# Nanobody recognition of a DUF1488 protein

The target is a DUF1488 domain-containing protein from Bradyrhizobium.

Target sequence: MFLTYAGRASATRRAQTQTAKRPARGTCNLIGLTMIDFPNHSRSYDRTRHAVRFWGHDSAIEASFFIDEDALKRLQPGTHSSESGFLIAFDSNRDLICAAAAKKYVRGSRGSYDLLAGDF

Starting nanobody, numbered sequentially along the chain: EVQLLESGGGLVQPGGSLRLSCAASGFTLNDYHMSWVRQAPGKGPEWVSGIIPGSDNSYYADSVKGRFTISRDNSKNTLYLQMNSLRAEDTAVYYCARGGDGYGTDYLDSKYRGQGTLVTVSS

Predicted complex (target, then binder):
Amino acid sequence: MFLTYAGRASATRRAQTQTAKRPARGTCNLIGLTMIDFPNHSRSYDRTRHAVRFWGHDSAIEASFFIDEDALKRLQPGTHSSESGFLIAFDSNRDLICAAAAKKYVRGSRGSYDLLAGDF
Amino acid sequence: EVQLLESGGGLVQPGGSLRLSCAASGFTLNDYHMSWVRQAPGKGPEWVSGIIPGSDNSYYADSVKGRFTISRDNSKNTLYLQMNSLRAEDTAVYYCARGGDGYGTDYLDSKYRGQGTLVTVSS
């Protein structure tokens, strides 16, 4: 459920600020009041971690995210079990994956995050 | 020792252009994800643009897309930010920073960023 909260200005008198230009993705949330965007469309396959790495940006913080192969197969059944197959599955589901990453992100908690099948 | 030195900032009128430079030493720029970040007076920091290692692929924040161009000259180990069609809201200190190596990076707290160069866009 990506569009959980209409992000309306009527929340409180301060909603206008804390929604932080809730630009896209419906990332308005209480968790750390953080807004993380994914303007870097690059990604890489990590053979050792069996995952695709991608990056998010929160102010001056760059966070690393890894989505594992099982999560990719859940998002795109029939995905070939190869580097190119997982990258295709990632690219085809990027918006959904970035939304899940934004929900998991906690400012100041740590620099990298794992997305698993249970996060979808 | 890793060092990054930004230059090229200054005062410019709206609609004008500036080119920022970032001279790197102690490492090879092309081996790392490099970024420009900025911090406007009284505002939180904002990531501006990045370029991935080993390629010319570049990425931009929506606020600067179409106006700014990041580039790299590997022979000079120097990163650039060409800023065109400048606006008052582009006024900030601009920092050049080296990306992380498997962990997240706070570019303003990282020892792998420069001291910044001030860009002021004012009539």

All structures and binding effects described here are computed predictions rather than measurements.

## Round 1: I52→T/Y59→H

In the binder's CDR2, Y59 rests against target N40 and S42, which I52 only grazes. I'd call the pair a loser for predicted binding, and the starting design remains the incumbent. The variant has no reliable docking arrangement. Smaller, more polar side chains may cover this target loop less well, though their effects cannot be separated.

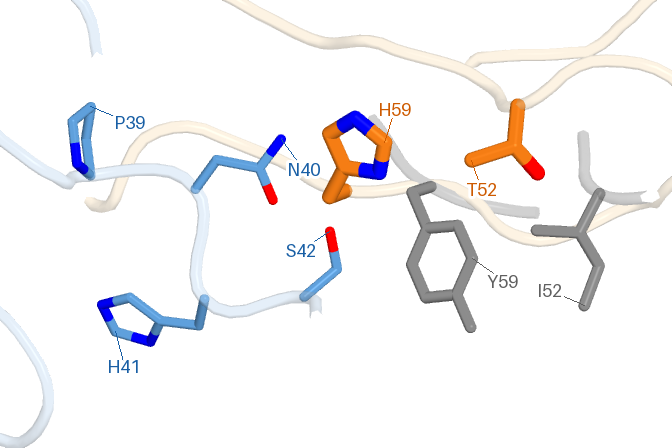
Y59→H and I52→T beside target P39, N40, H41 and S42, with old side chains gray, new ones orange and target residues blue. Here and below, any dashes link polar atoms that lie close in one sampled model; the text goes by what most predictions agree on, which may be fewer bonds.

## Round 2: T105→N

Binder T105, in CDR3, hydrogen-bonds to target E62, backbone to backbone. The variant is predicted to bind far less tightly than the incumbent and cannot be placed with confidence. Asparagine has the same backbone groups, so threonine's branched side chain may matter for holding the loop in shape.

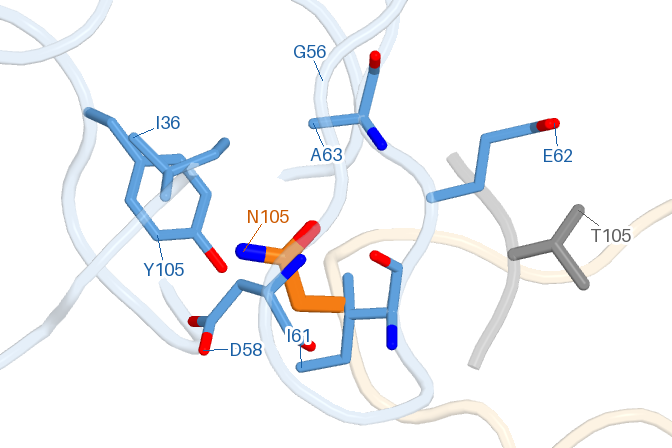
T105→N overlaid on the earlier pose, near target I61, E62 and A63.

## Round 3: G99→L

G99 of the binder's CDR3 makes only glancing contact with target E62. The substitution is expected to impair binding severely. No dependable complex emerges, perhaps because leucine crowds the site or restricts a backbone shape that glycine allows.

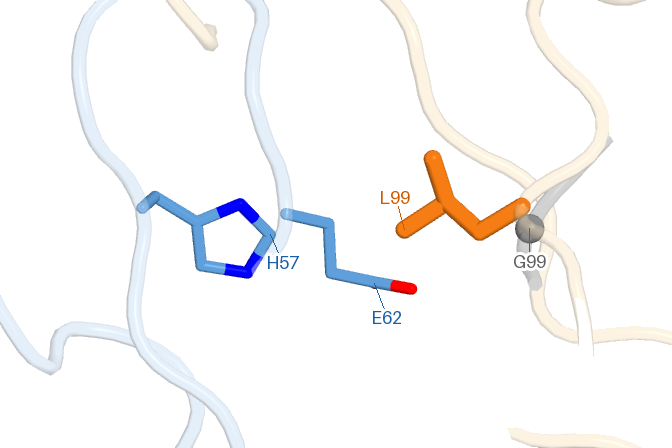
G99→L overlaid on the earlier pose, with target H57 and E62.

## Round 4: G102→Q/T105→N

In CDR3, binder G102 brushes target R53, S64 and S112, while binder T105 pairs with the backbone of target E62. I'd call this combination a heavy loser for predicted binding. Its placement is uncertain. Since T105→N is already very costly alone, the round says little about glutamine at position 102.

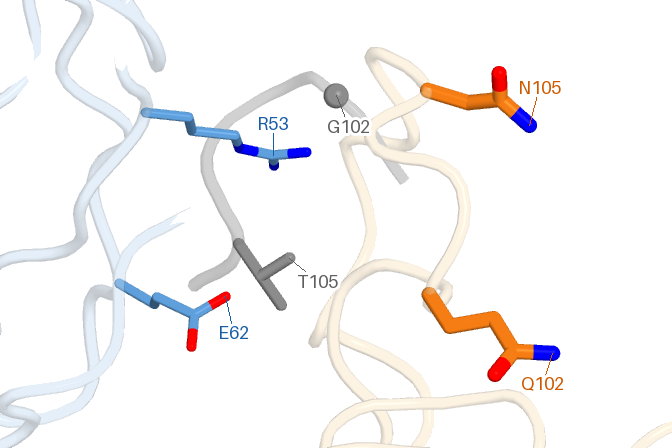
G102→Q/T105→N overlaid on the earlier pose, with target R53 and E62.

## Round 5: I52→E/Y107→K

Binder I52 lies at the edge of target N40 and S42. Y107, in CDR3, packs against target A60 and E62, hydrogen-bonding to E62 and, through its backbone, to that of A60. The modelled complex holds together far less tightly than the incumbent's and has no trustworthy geometry. Both substitutions introduce charge, which may be costly to shield from water.

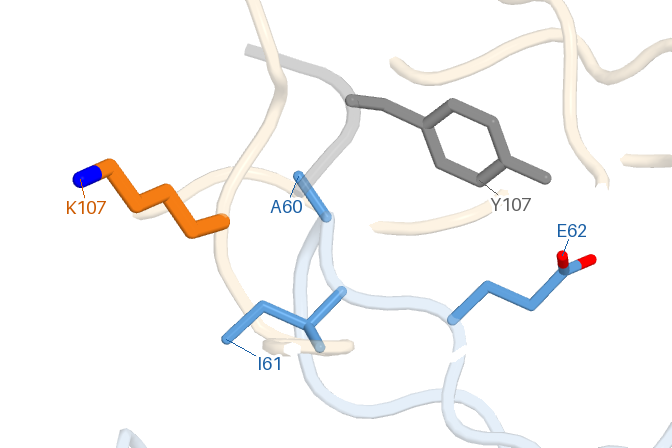
Y107→K overlaid on the earlier pose, with target A60, I61 and E62.

## Round 6: Y107→I

Here binder Y107, which lies across target A60 and E62, changes alone. The substitution is predicted to weaken binding greatly, and no convincing pose is found. Isoleucine lacks tyrosine's ring and hydroxyl, and its branch close to the main chain may fit poorly beside target A60.

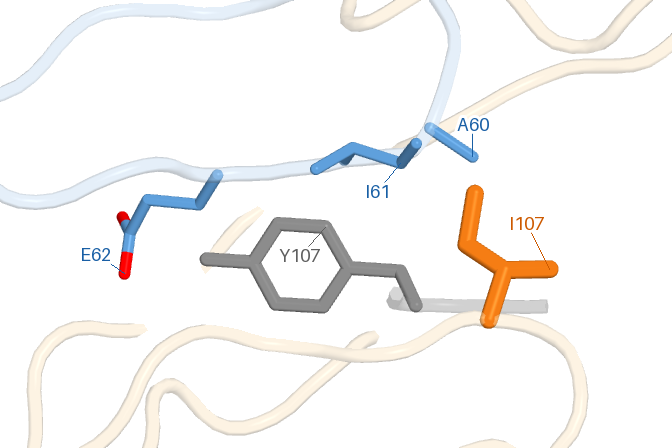
Y107→I overlaid on the earlier pose, with target A60, I61 and E62.

## Round 7: Y59→Q

The CDR2 residue Y59 leans on target N40 and S42. I'd call glutamine here a loser for expected binding. Its contacts cannot be assigned reliably. Together with the histidine of round 1, it suggests that this target loop prefers tyrosine's broad ring to a smaller polar group.

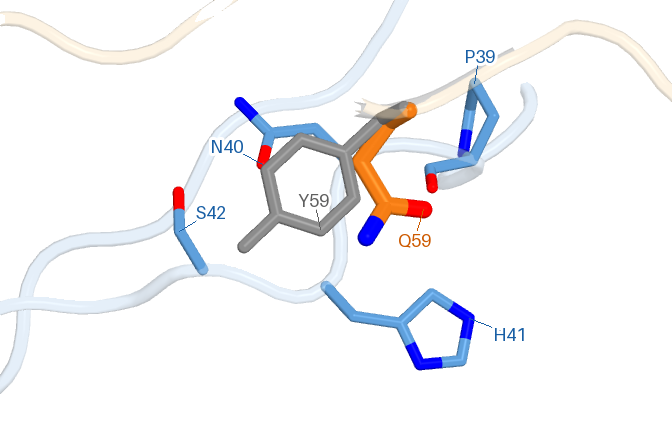
Y59→Q overlaid on the earlier pose, with target P39, N40, H41 and S42.

## Round 8: I52→K

Binder I52, in light contact with target N40 and S42, now changes alone. The variant is computed to bind much less tightly than the incumbent, with no well-defined position on the target. Even this marginal contact may need a nonpolar side chain, consistent with the threonine and glutamate variants.

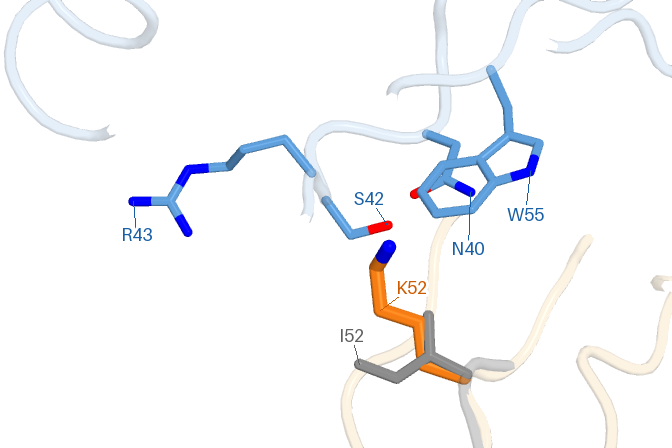
I52→K overlaid on the earlier pose, with target N40, S42, R43 and W55.

## Round 9: S35→L/Y107→L

Binder S35, in CDR1, has no consistent target contact, whereas Y107 packs and hydrogen-bonds at target A60 and E62. The pair is predicted to improve binding greatly, and the variant becomes the incumbent.

L35 lightly touches target H57 and E62. L107 keeps the packing and the backbone bond to target A60 but gives up the hydrogen bond to E62. As the pose shifts, binder H33 gains a hydrogen bond to target W55 and packing against E62, and the backbone of framework P45 bonds to target S59. Binder Y59 no longer packs against target N40. The leucines may seat the binder more snugly, but neither can take the credit alone.

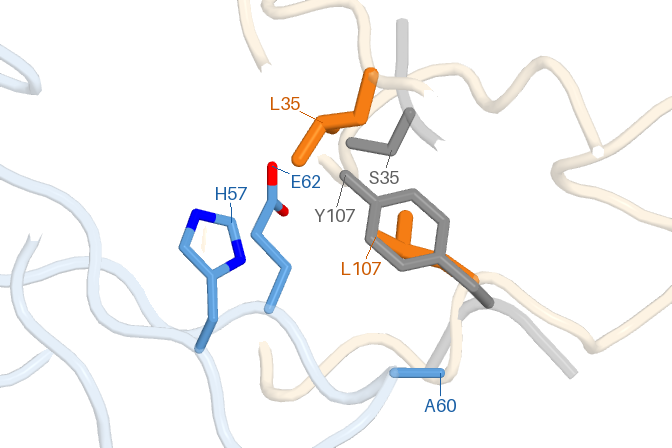
S35→L/Y107→L with target H57, A60 and E62.

## Round 10: L35→S/D106→N

Binder L35 skims target H57 and E62, and D106 in CDR3 rests on target I61. The predicted complex is far weaker than the incumbent's, so L35 and D106 stay.

S35 just reaches target E62, and N106 still meets target I61. Binder Y103 gains packing against target S112, but binder W47 loses its hydrogen bond to target D37, and binder I52 its packing against target S42. L35 may support the surrounding interface, although removing the charge at 106 could also be responsible.

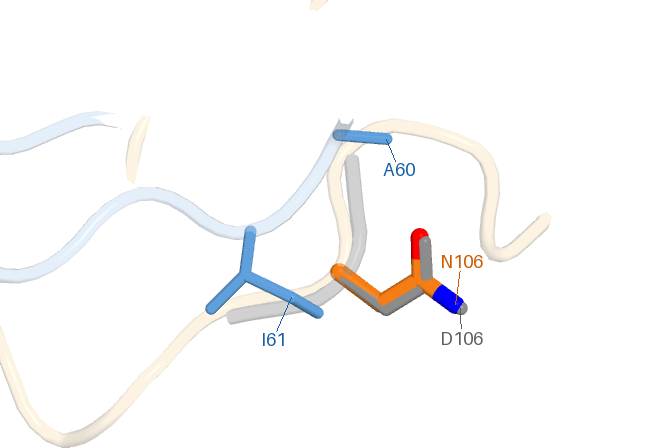
D106→N with target A60 and I61, the old binder overlaid on the new pose.

## Round 11: I52→W/G100→H

In the incumbent, I52 sits against target S42 and W55, and the backbone of CDR3 residue G100 bonds to target E62. I'd call the pair a loser for modelled binding, by a wide margin.

W52 hydrogen-bonds to target N40 and packs against H41 and S42, while binder H100 keeps the backbone bond. The pose shifts and adds contacts elsewhere, but binder H33 trades its hydrogen bonds to target W55 and E62, and its packing against E62, for a bond to S42. The added bulk may pull H33 from a more valuable position.

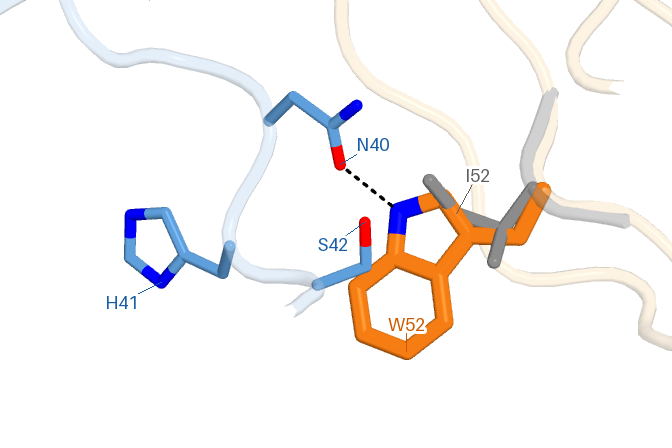
I52→W with target N40, H41 and S42, the old binder overlaid on the new pose.

## Round 12: N57→R

N57, in the binder's CDR2, hydrogen-bonds to the backbone of target H41. Arginine here is expected to impair binding sharply. No reliable pose results; plausibly, the long, charged side chain cannot reproduce the close approach of a short amide.

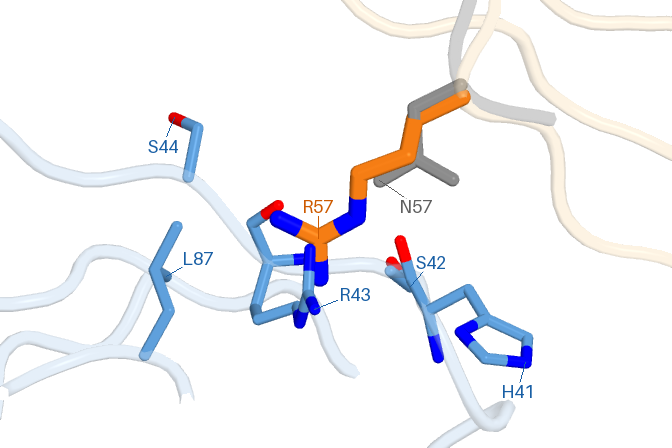
N57→R overlaid on the earlier pose, near target H41, S42, R43 and S44.

## Round 13: P53→S/T105→S

Binder P53, in CDR2, lies against target W55, and binder T105 pairs with the backbone of target E62. The variant is expected to bind less tightly than the incumbent. It docks differently, with the S53 backbone bonding to target R74 and S105 grazing target D91. Serine is more flexible than either original residue, so either change may loosen a loop needed at the earlier site.

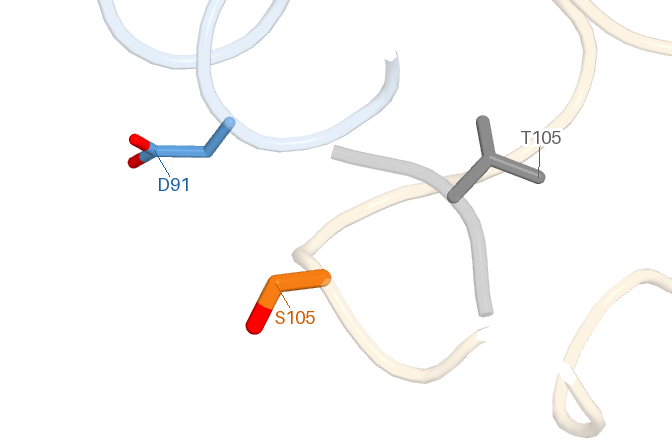
T105→S with target D91, the old binder overlaid on the new pose.

## Round 14: G100→S

Binder G100 uses its backbone to hydrogen-bond to target E62. The substitution is computed to impair binding. S100 also bonds to that glutamate, in a shifted pose, so the contacts do not explain the loss. As with histidine in round 11, a side chain may disturb a turn suited to glycine.

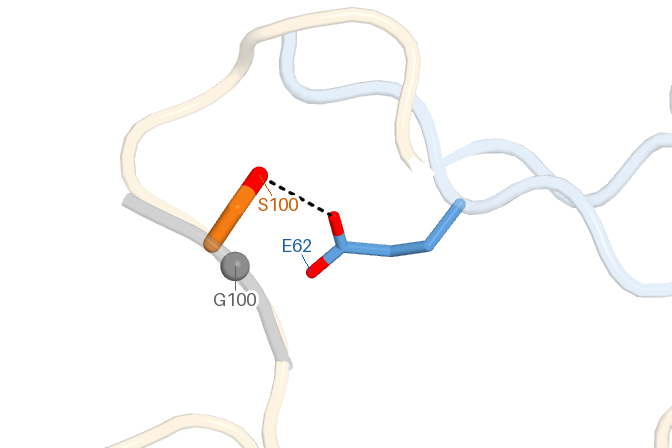
G100→S with target E62.

## Round 15: S58→N/G99→Y

Binder S58 in CDR2 and G99 in CDR3 make faint contact with target H41 and E62, respectively. I'd call this pair a major loser for predicted binding. The variant cannot be docked convincingly. Echoing round 3, position 99 may have little room for bulk, while the effect of S58→N remains unknown.

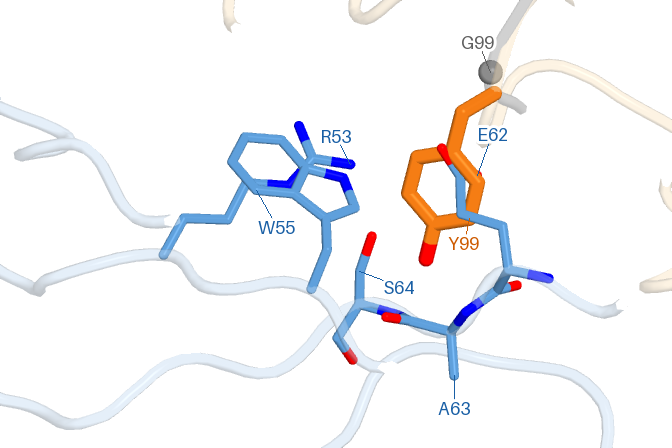
G99→Y overlaid on the earlier pose, near target R53, W55 and E62.

## Round 16: G104→Q

G104, in the binder's CDR3, only brushes target E62, R110 and G111. The variant is predicted to bind more tightly than the incumbent and replaces it.

Q104 packs against target I61, Y105 and R107, and hydrogen-bonds to target Y113 and the backbones of V106 and G108. The pose shifts, and binder Y103 and D106 stop packing against target G111 and I61, respectively. Glutamine seems to repay these losses by reaching into a target loop, where its amide can both donate and accept hydrogen bonds.

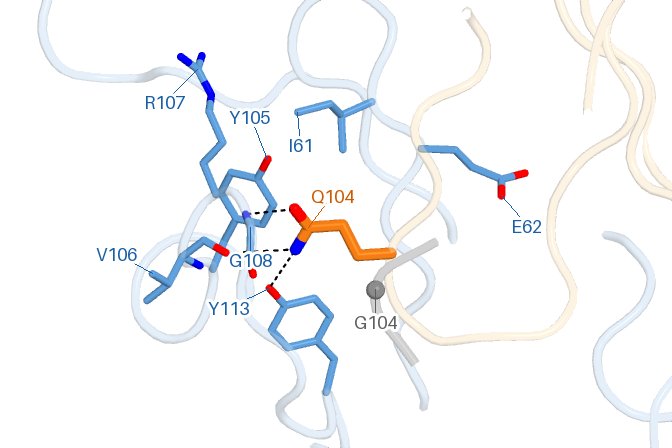
G104→Q with target I61, E62, Y105, V106, R107, G108 and Y113.

## Round 17: H33→Y

H33, in the binder's CDR1, both packs against and hydrogen-bonds to target W55 and E62. Tyrosine here is predicted to damage binding severely, and no credible pose emerges. Histidine's compact ring, able to donate and accept hydrogen bonds, likely bridges these residues in a way the longer tyrosine cannot.

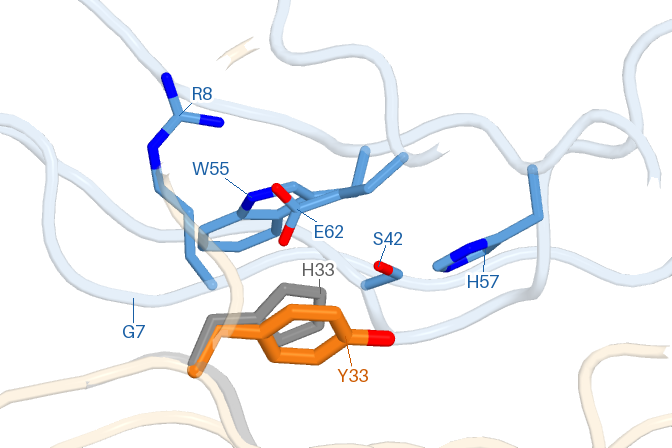
H33→Y overlaid on the earlier pose, near target W55, H57 and E62.

## Round 18: H33→V/Y103→L

Binder H33 bridges target W55 and E62. Y103, in CDR3, hydrogen-bonds to target R49 and D114, pairs backbones with S64, and nestles against F66, S112, Y113 and D114. I'd call the combination a heavy loser for computed binding.

The binder docks elsewhere, with V33 against target L75 and L103 just reaching target S92. Removing both polar rings presumably releases it from the earlier site, though their shares of the loss are unresolved.

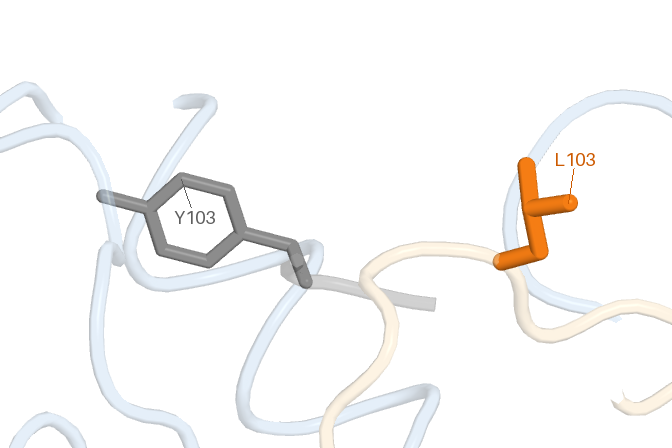
Y103→L, the old binder overlaid on the new pose, with no target residue close enough to draw.

## What the target wants from a binder

The best design comes from round 16 and carries S35→L/G104→Q/Y107→L. It is predicted to bind far better than the starting nanobody, with a confidently modelled interface.

Final sequence: EVQLLESGGGLVQPGGSLRLSCAASGFTLNDYHMLWVRQAPGKGPEWVSGIIPGSDNSYYADSVKGRFTISRDNSKNTLYLQMNSLRAEDTAVYYCARGGDGYQTDLLDSKYRGQGTLVTVSS

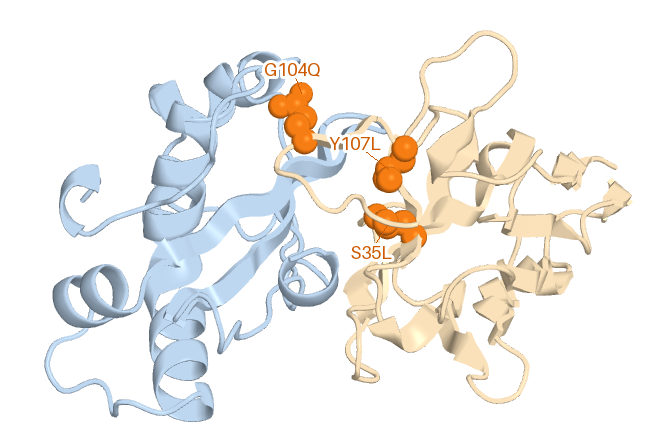
The final complex, with the target pale blue, the binder pale orange and the side chains changed by S35→L/G104→Q/Y107→L as orange spheres.

The predictions favor a CDR3 that pairs its backbone with the target's: binder Y103, T105 and L107 meet target S64, E62 and A60, respectively. Tyrosine at binder position 103 adds packing and polar contacts, and glutamine at 104 reaches the target loop around V106 to G108. Leucines at binder positions 35 and 107 are favored as a pair.

Elsewhere on the binder, the models favor histidine at 33 to bridge target W55 and E62, nonpolar I52 and P53 against that tryptophan, a short amide at 57 and tyrosine at 59. Framework P45 and W47, along with CDR3 L108, also contact the target around S59 and A60, but are never varied.

The predictions disfavor replacing the binder's glycines at 99 and 100, placing charge or a large ring at 52, asparagine at 105, or isoleucine at 107, although some of this evidence comes from paired substitutions. Light contact alone does not mean there is room to build: G99 and G104 both begin that way, yet only position 104 rewards the larger side chain tried.